# Fitting a minibinder to a cytochrome c surface

How does a binder cover an oily patch without stranding the polar groups around it? That is the problem posed by this site on a cytochrome c domain-containing protein from Rhodobacterales, where leucine, valine and phenylalanine lie among charged side chains and exposed loop backbone. Nothing here is measured in a lab: the structures are predictions, and each effect is judged by a computed score for the interface.

Target sequence: MRISLLVALALTATPSLSGEVPEGDADYGRELFSVLCVSCHNEDARGDERAPDIRGATIAAIRRGTSGMDSMQDFGFDEEQVLAMRAYLALLAD

Starting binder, 88 residues: RFLKAMAEIIKLNMEQILAEQDPERKRMMADFLQDILNNLLRFYAREIEEHREDEAKHRRLLAEQAEAEKIVAYYRQKIAEVRAELAQ

Folding the sequences together gives this model.
């Protein structure tokens, strides 16, 4: 409701947004999800016995799950792919 | 580029499969990679159908699909070799 605006540390995303995070960023996340994640997390990202519900997952959680820390696979996502996935999973949580 | 990123991710996953020591985990990783390969082909089939009216994009998707099919064929063979080894 209220957007408590401001953030003293919004520096992390600004330089990358204009050219490297286009308006279709969530669409890139959709593409990655539909190939890499859907078999275990299902089309709706709600998961099942094999894999958890990841809708609205944080960047840290996505980074952990795609880097092989405590999951079976290491996708080696770069920052743009992590941000793209976050954008898509947030849409699914809405 | 999406297909280039997929090729790099698939290669990384195959390298991890080959390095895995636990036969059960190795089998599960191979099964998962097979699902990824199937999903990649399904992705292009869907994209091509959805963009038939955009001539430039449709042509690009067809070219990418052909390249994706070569990638899928190569890794399907590698998975079959892994599965045969595990069946021993």
């Amino acid at each position: 409701m209220r957007i408590s605006l401001l953030v003293a540390l919004a520096l992390t995303a600004t330089p990358s947004l204009s050219g490297e995070v286009p308006e279709g960023d969530a669409d890139y996340g959709r593409e990655l999800f539909s190939v890499l994640c859907v078999s275990c997390h299902n089309e709706d990202a709600r998961g099942d016995e094999r894999a958890p519900d990841i809708r609205g997952a944080t960047i840290a959680a996505i980074r952990r799950g795609t880097s092989g820390m405590d999951s079976m696979q290491d996708f080696g996502f770069d920052e743009e792919q992590v941000l793209a996935m976050r954008a898509y999973l947030a849409l699914l949580a809405d | 580029r999406f297909l280039k990123a997929m090729a790099e991710i698939i290669k990384l996953n195959m390298e991890q499969i080959l390095a895995e020591q636990d036969p059960e985990r190795k089998r599960m990783m191979a099964d998962f990679l097979q699902d990824i390969l199937n999903n990649l082909l399904r992705f292009y089939a869907r994209e091509i159908e959805e963009h038939r009216e955009d001539e430039a994009k449709h042509r690009r998707l067809l070219a990418e699909q052909a390249e994706a099919e070569k990638i899928v064929a190569y890794y399907r063979q590698k998975i079959a070799e892994v599965r045969a080894e595990l069946a021993q």

The binder meets the target mainly through helices 1 and 2. Each round mutates the baseline, the best design so far, and is compared with it. Mutations always refer to the binder.

## The hydrophobic patch

Round 1: What do L12Y and F32Y do?

Result: Predicted affinity is about the same, and the baseline stays. In helix 1, Y12 keeps leucine's packing on target D74 and F75, reaches G76 and hydrogen-bonds to D74. In helix 2, Y32 trades packing on target C40 for a hydrogen bond to the L36 backbone. Binder I9 loses target F75. The new bonds may only repay the cost of taking hydroxyls out of water.

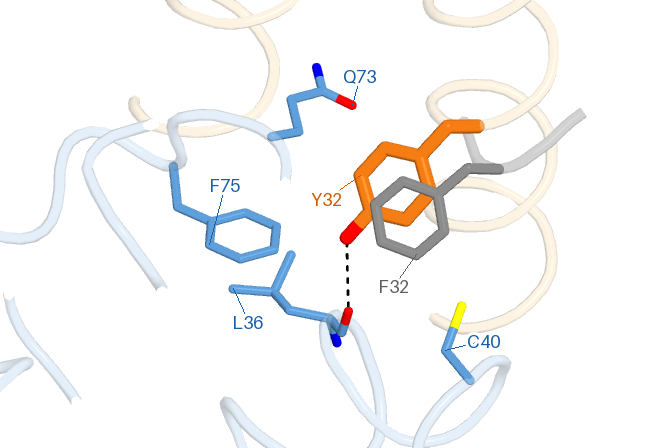
F32Y near target L36, C40, Q73 and F75, with the old side chain gray, the new one orange and target residues blue. Throughout, dashed lines are the polar contacts of just the one model drawn; the description keeps to bonds found in a majority of the models.

Round 2: How do L12F and R25K fare?

Result: The score is essentially unchanged, so neither is kept. F12 adds target G76 to the leucine's contacts, while K25 in helix 2 gives up arginine's faint touch on target S71. Leucine seems to cover this loop well enough.

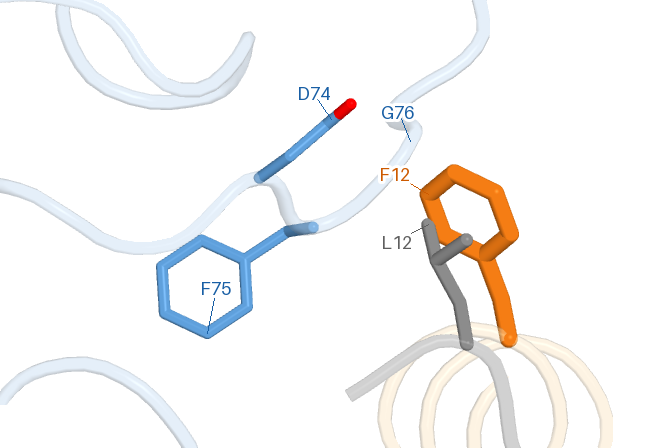
L12F beside target D74, F75 and G76.

Round 3: What follows from F2L with E53N?

Result: The pair is computed to be neutral. At the start of helix 1, the smaller L2 still rests on target E31 and L32 but loses Y28 and V35, so the ring appears dispensable. Binder loop position 53 has no stable target contact either way.

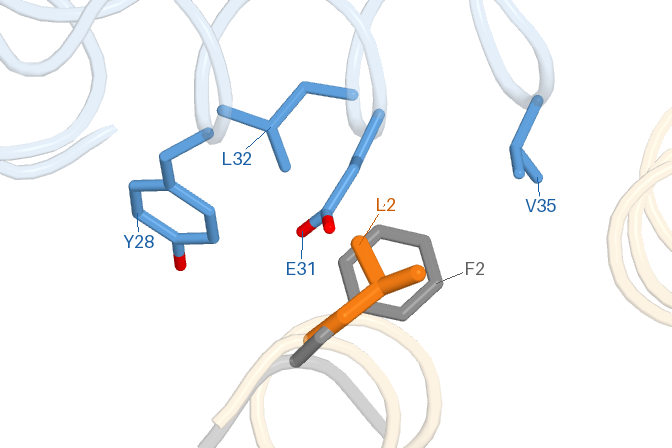
F2L with target Y28, E31, L32 and V35.

Round 4: What about F32H and E69K?

Result: Predicted affinity holds level. H32 keeps a flat ring against target Q73 and F75, loses C40 and gains a hydrogen bond to Q73, plausibly an even trade. Position 69 in helix 3 stays clear of the target.

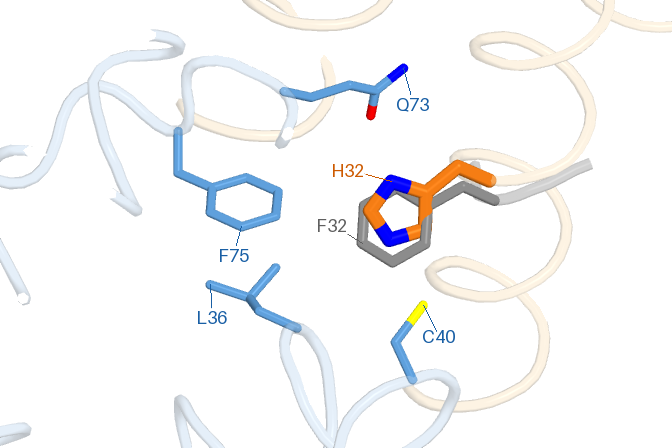
F32H among target L36, C40, Q73 and F75.

## The charged edge and neighboring helices

Round 5: What does E47L do?

Result: By the score, little changes. Leucine at this helix 2 position loses the salt bridge to target R30, but also ends the glutamate's close approach to the like-charged target E31. Attraction and repulsion may have been cancelling.

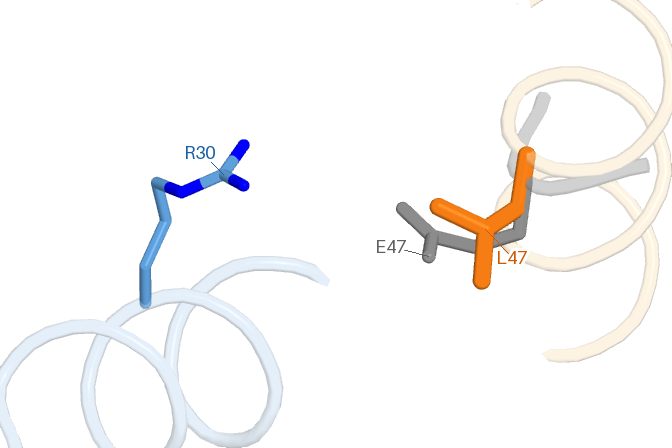
E47L near target R30.

Round 6: How do I10L and E53R compare?

Result: They score like the baseline. Neither position 10 in helix 1 nor loop position 53 holds a contact with the target, before or after.

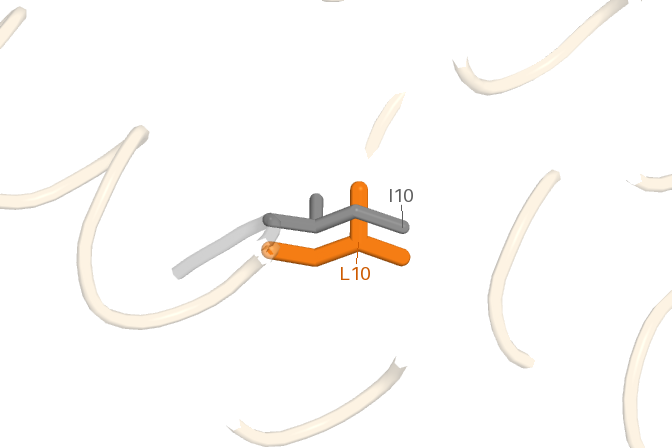
I10L, with no target residue close enough to draw.

Round 7: What happens when F32Y comes with L40I?

Result: The effect is computed to be negligible, and the starting design remains the baseline. Y32 again exchanges target C40 for a hydrogen bond to the L36 backbone. In helix 2, I40 packs on target V35 just as its isomer leucine does.

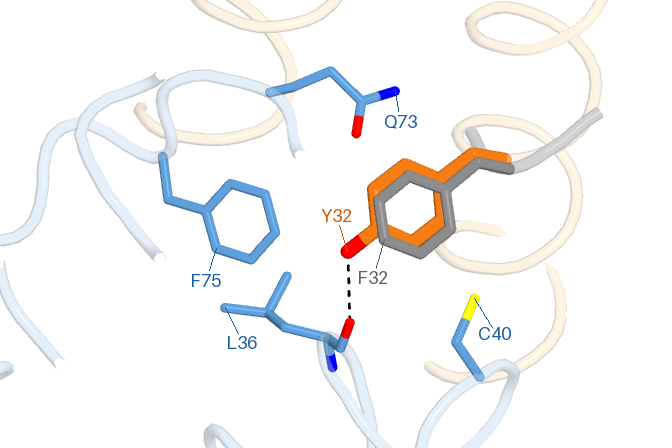
F32Y with target L36, C40, Q73 and F75.

Round 8: What comes of I9G and E47D?

Result: Predicted affinity is lower, and both are dropped. I9 in helix 1 packs on target L36, F75 and F77, whereas glycine only grazes F75 and tends to loosen helices. The shorter D47 loses the salt bridge to target R30 yet stays near E31. Since losing that bridge is tolerated in round 5, the gap at position 9 is a likely cause, though unrelieved repulsion could contribute.

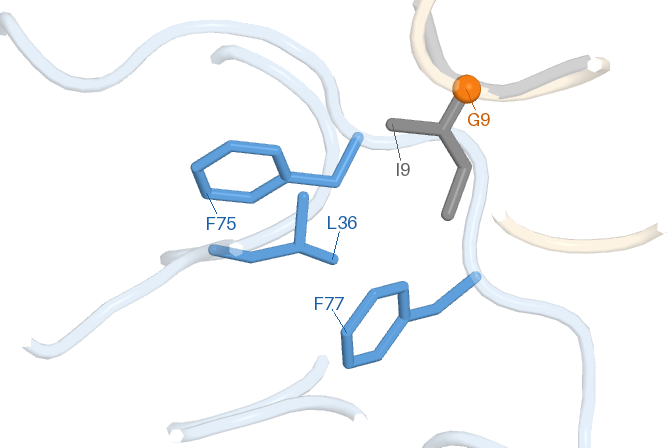
I9G facing target L36, F75 and F77.

## The target loop and the binder's framework

Round 9: How do N13Q and M28E fare?

Result: The design is superior by the score and becomes the baseline, with both mutations kept. N13 in helix 1 only brushes the target loop. One carbon longer, Q13 hydrogen-bonds to target Q73 and the D74 backbone and packs on F75, which binder I9 no longer touches. Position 28 in helix 2 has no lasting target contact. The amide's added reach is a plausible explanation, but neither mutation is tested alone.

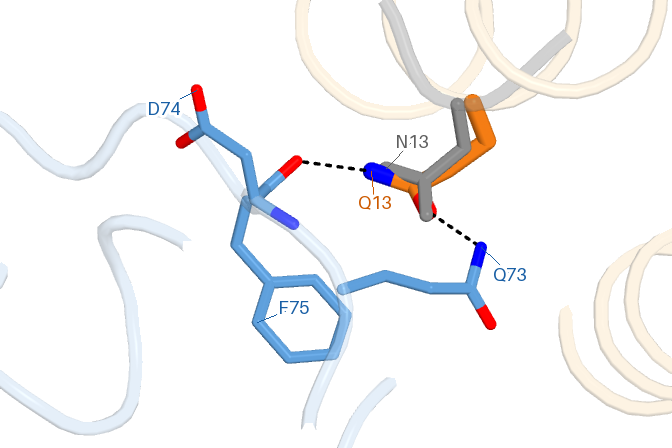
N13Q beside target Q73, D74 and F75.

Round 10: What do L40H and F43I do?

Result: Predicted affinity stays much the same. In helix 2, H40 nearly lets go of target V35, while I43 keeps the ring's contacts with target E31 and V35 and adds S34. Binder R42 and R46 gain hydrogen bonds to target S34, but R46 also nears the positive target R30. Gains and losses may balance.

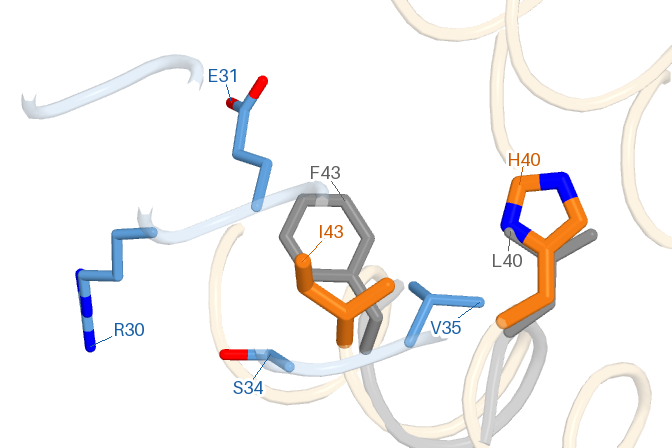
F43I and L40H with target R30, E31, S34 and V35.

Round 11: What does E69K do alone?

Result: It is computed to be neutral. This charge reversal in helix 3 again lies off the interface, and new packing of binder M29 on target Q73 brings no evident benefit.

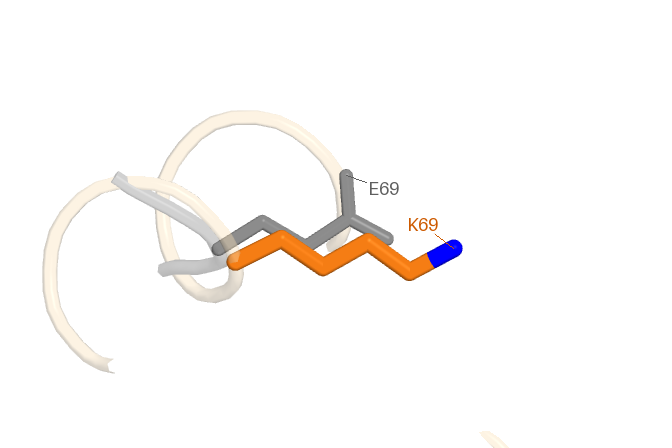
E69K, with no target residue within drawing range.

Round 12: What about K4P and E55P?

Result: Predicted affinity is much higher, and both enter the baseline. Neither position has a steady target contact before or after, so contacts do not explain the gain. Proline restricts the backbone and can suit a helix's first turn. These two, early in helices 1 and 3, might steady the fold, though their shares are unknown.

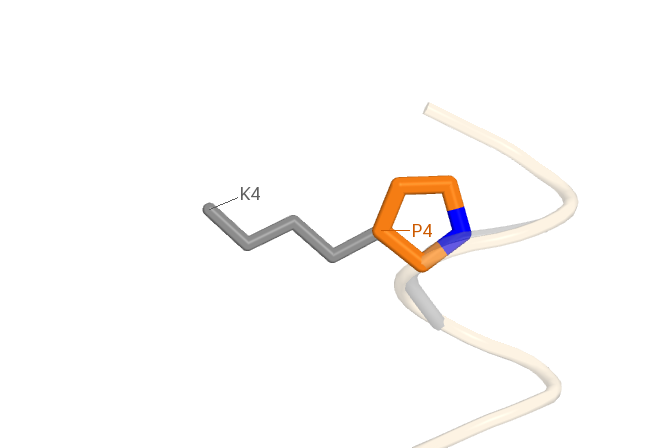
K4P, with no target residue near enough to show.

## Helix 1, the N-terminus and the outer surface

Round 13: What follows from F2T and Q13H?

Result: The design scores level with the baseline and is not kept. T2 loses packing on target Y28 and L32 but hydrogen-bonds to E31. H13 bonds to target Q73 in place of the D74 backbone and still packs on F75. Binder R25 gains a bond to the target S71 backbone, while binder F32 loses target Q73. Both mutated positions seem to accept alternative polar contacts.

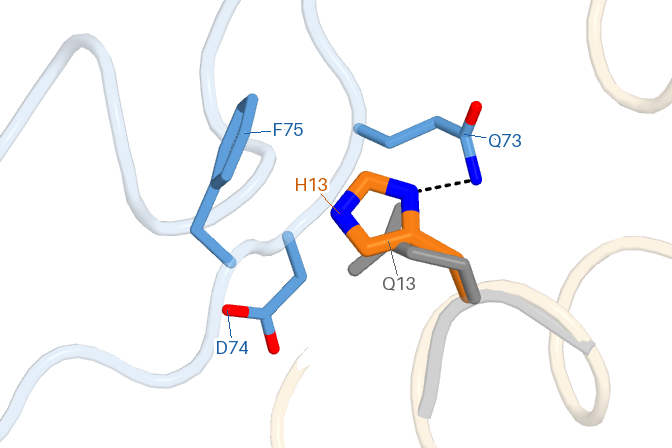
Q13H beside target Q73, D74 and F75.

Round 14: How does R60Q fare?

Result: The score hardly moves. Removing this helix 3 charge alters no contact, since neither side chain engages the target.

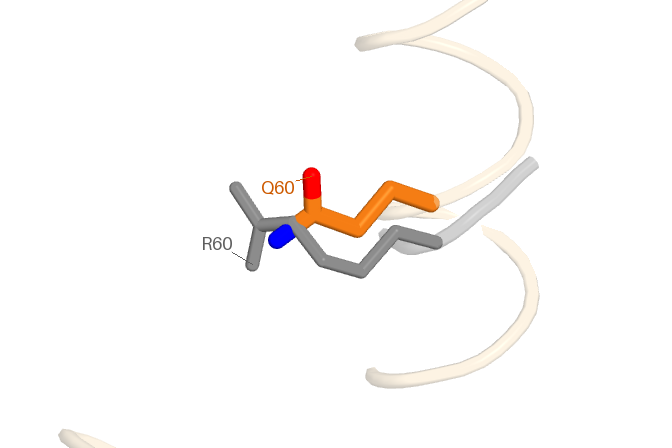
R60Q, with no target residue close enough to appear.

Round 15: What does Q16L do?

Result: Predicted affinity is similar. Leucine at this helix 1 position still packs on target D74 but cannot hydrogen-bond to its backbone, and binder Q13 loses packing on target F75. The lost bond appears to contribute little.

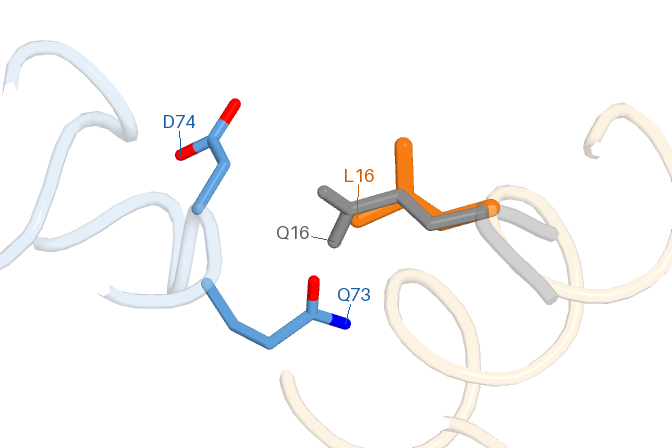
Q16L near target Q73 and D74.

Round 16: What comes of R1G?

Result: The mutation is computed to be favorable and joins the baseline. R1, at the binder's N-terminus, forms salt bridges with target D25 and E80 and packs on Y28, all of which glycine gives up. The contacts do not account for this outcome. Perhaps pinning down a flexible, well-hydrated arginine costs more than it returns.

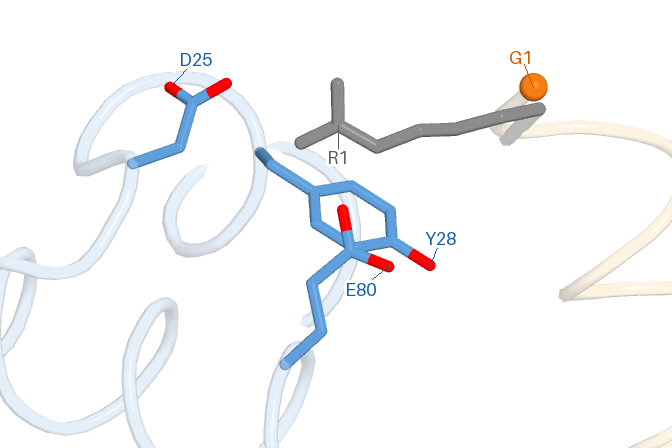
R1G with target D25, Y28 and E80.

Round 17: How do F2N and I9N compare?

Result: Predicted affinity is about equal, so the baseline stands. N2 loses target L32, keeps Y28 and E31, and hydrogen-bonds to E31. N9 loses target F77 but still packs on L36, adding hydrogen bonds to the F75 backbone and Q81. Binder E47 also loses its close approach to target E31. Unlike glycine, asparagine may fill enough space while finding partners for its amide.

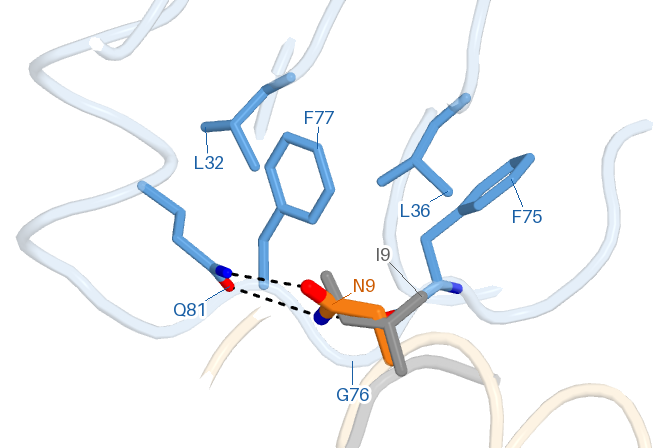
I9N among target L32, L36, F75, G76, F77 and Q81.

## The whole interface

The best design comes from round 16 and carries R1G, K4P, N13Q, M28E and E55P. It is far superior to the start by the score, and its interface is predicted with confidence.

Final binder: GFLPAMAEIIKLQMEQILAEQDPERKREMADFLQDILNNLLRFYAREIEEHREDPAKHRRLLAEQAEAEKIVAYYRQKIAEVRAELAQ

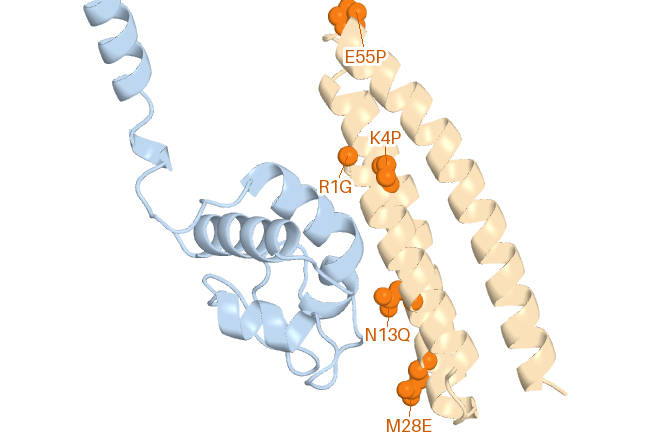
The final complex, with the target pale blue, the binder pale orange and side chains that differ from the start as orange spheres.

What does this target want? The predictions favor a mostly nonpolar cover, with binder M6, I9, I36, L40 and F43 over target L32, V35, L36 and F77, and binder L12 and F32 against target F75. Binder N39 hydrogen-bonds to target S39 and the V35 backbone, though M6, I36 and N39 are never varied. Position 12 accepts leucine or an aromatic ring, position 32 takes several rings, and position 2 tolerates smaller or polar residues.

At the target's Q73–D74 loop, the predictions favor a polar side chain with reach at binder position 13, either glutamine or histidine, each tested only alongside another mutation. Away from the interface, they favor the proline pair at 4 and 55, and glycine over arginine at position 1.

The combination to avoid is an emptied position 9 with a short acid at 47 beside target E31. Extra hydrogen bonds and salt bridges at the rim do not by themselves ensure higher predicted affinity.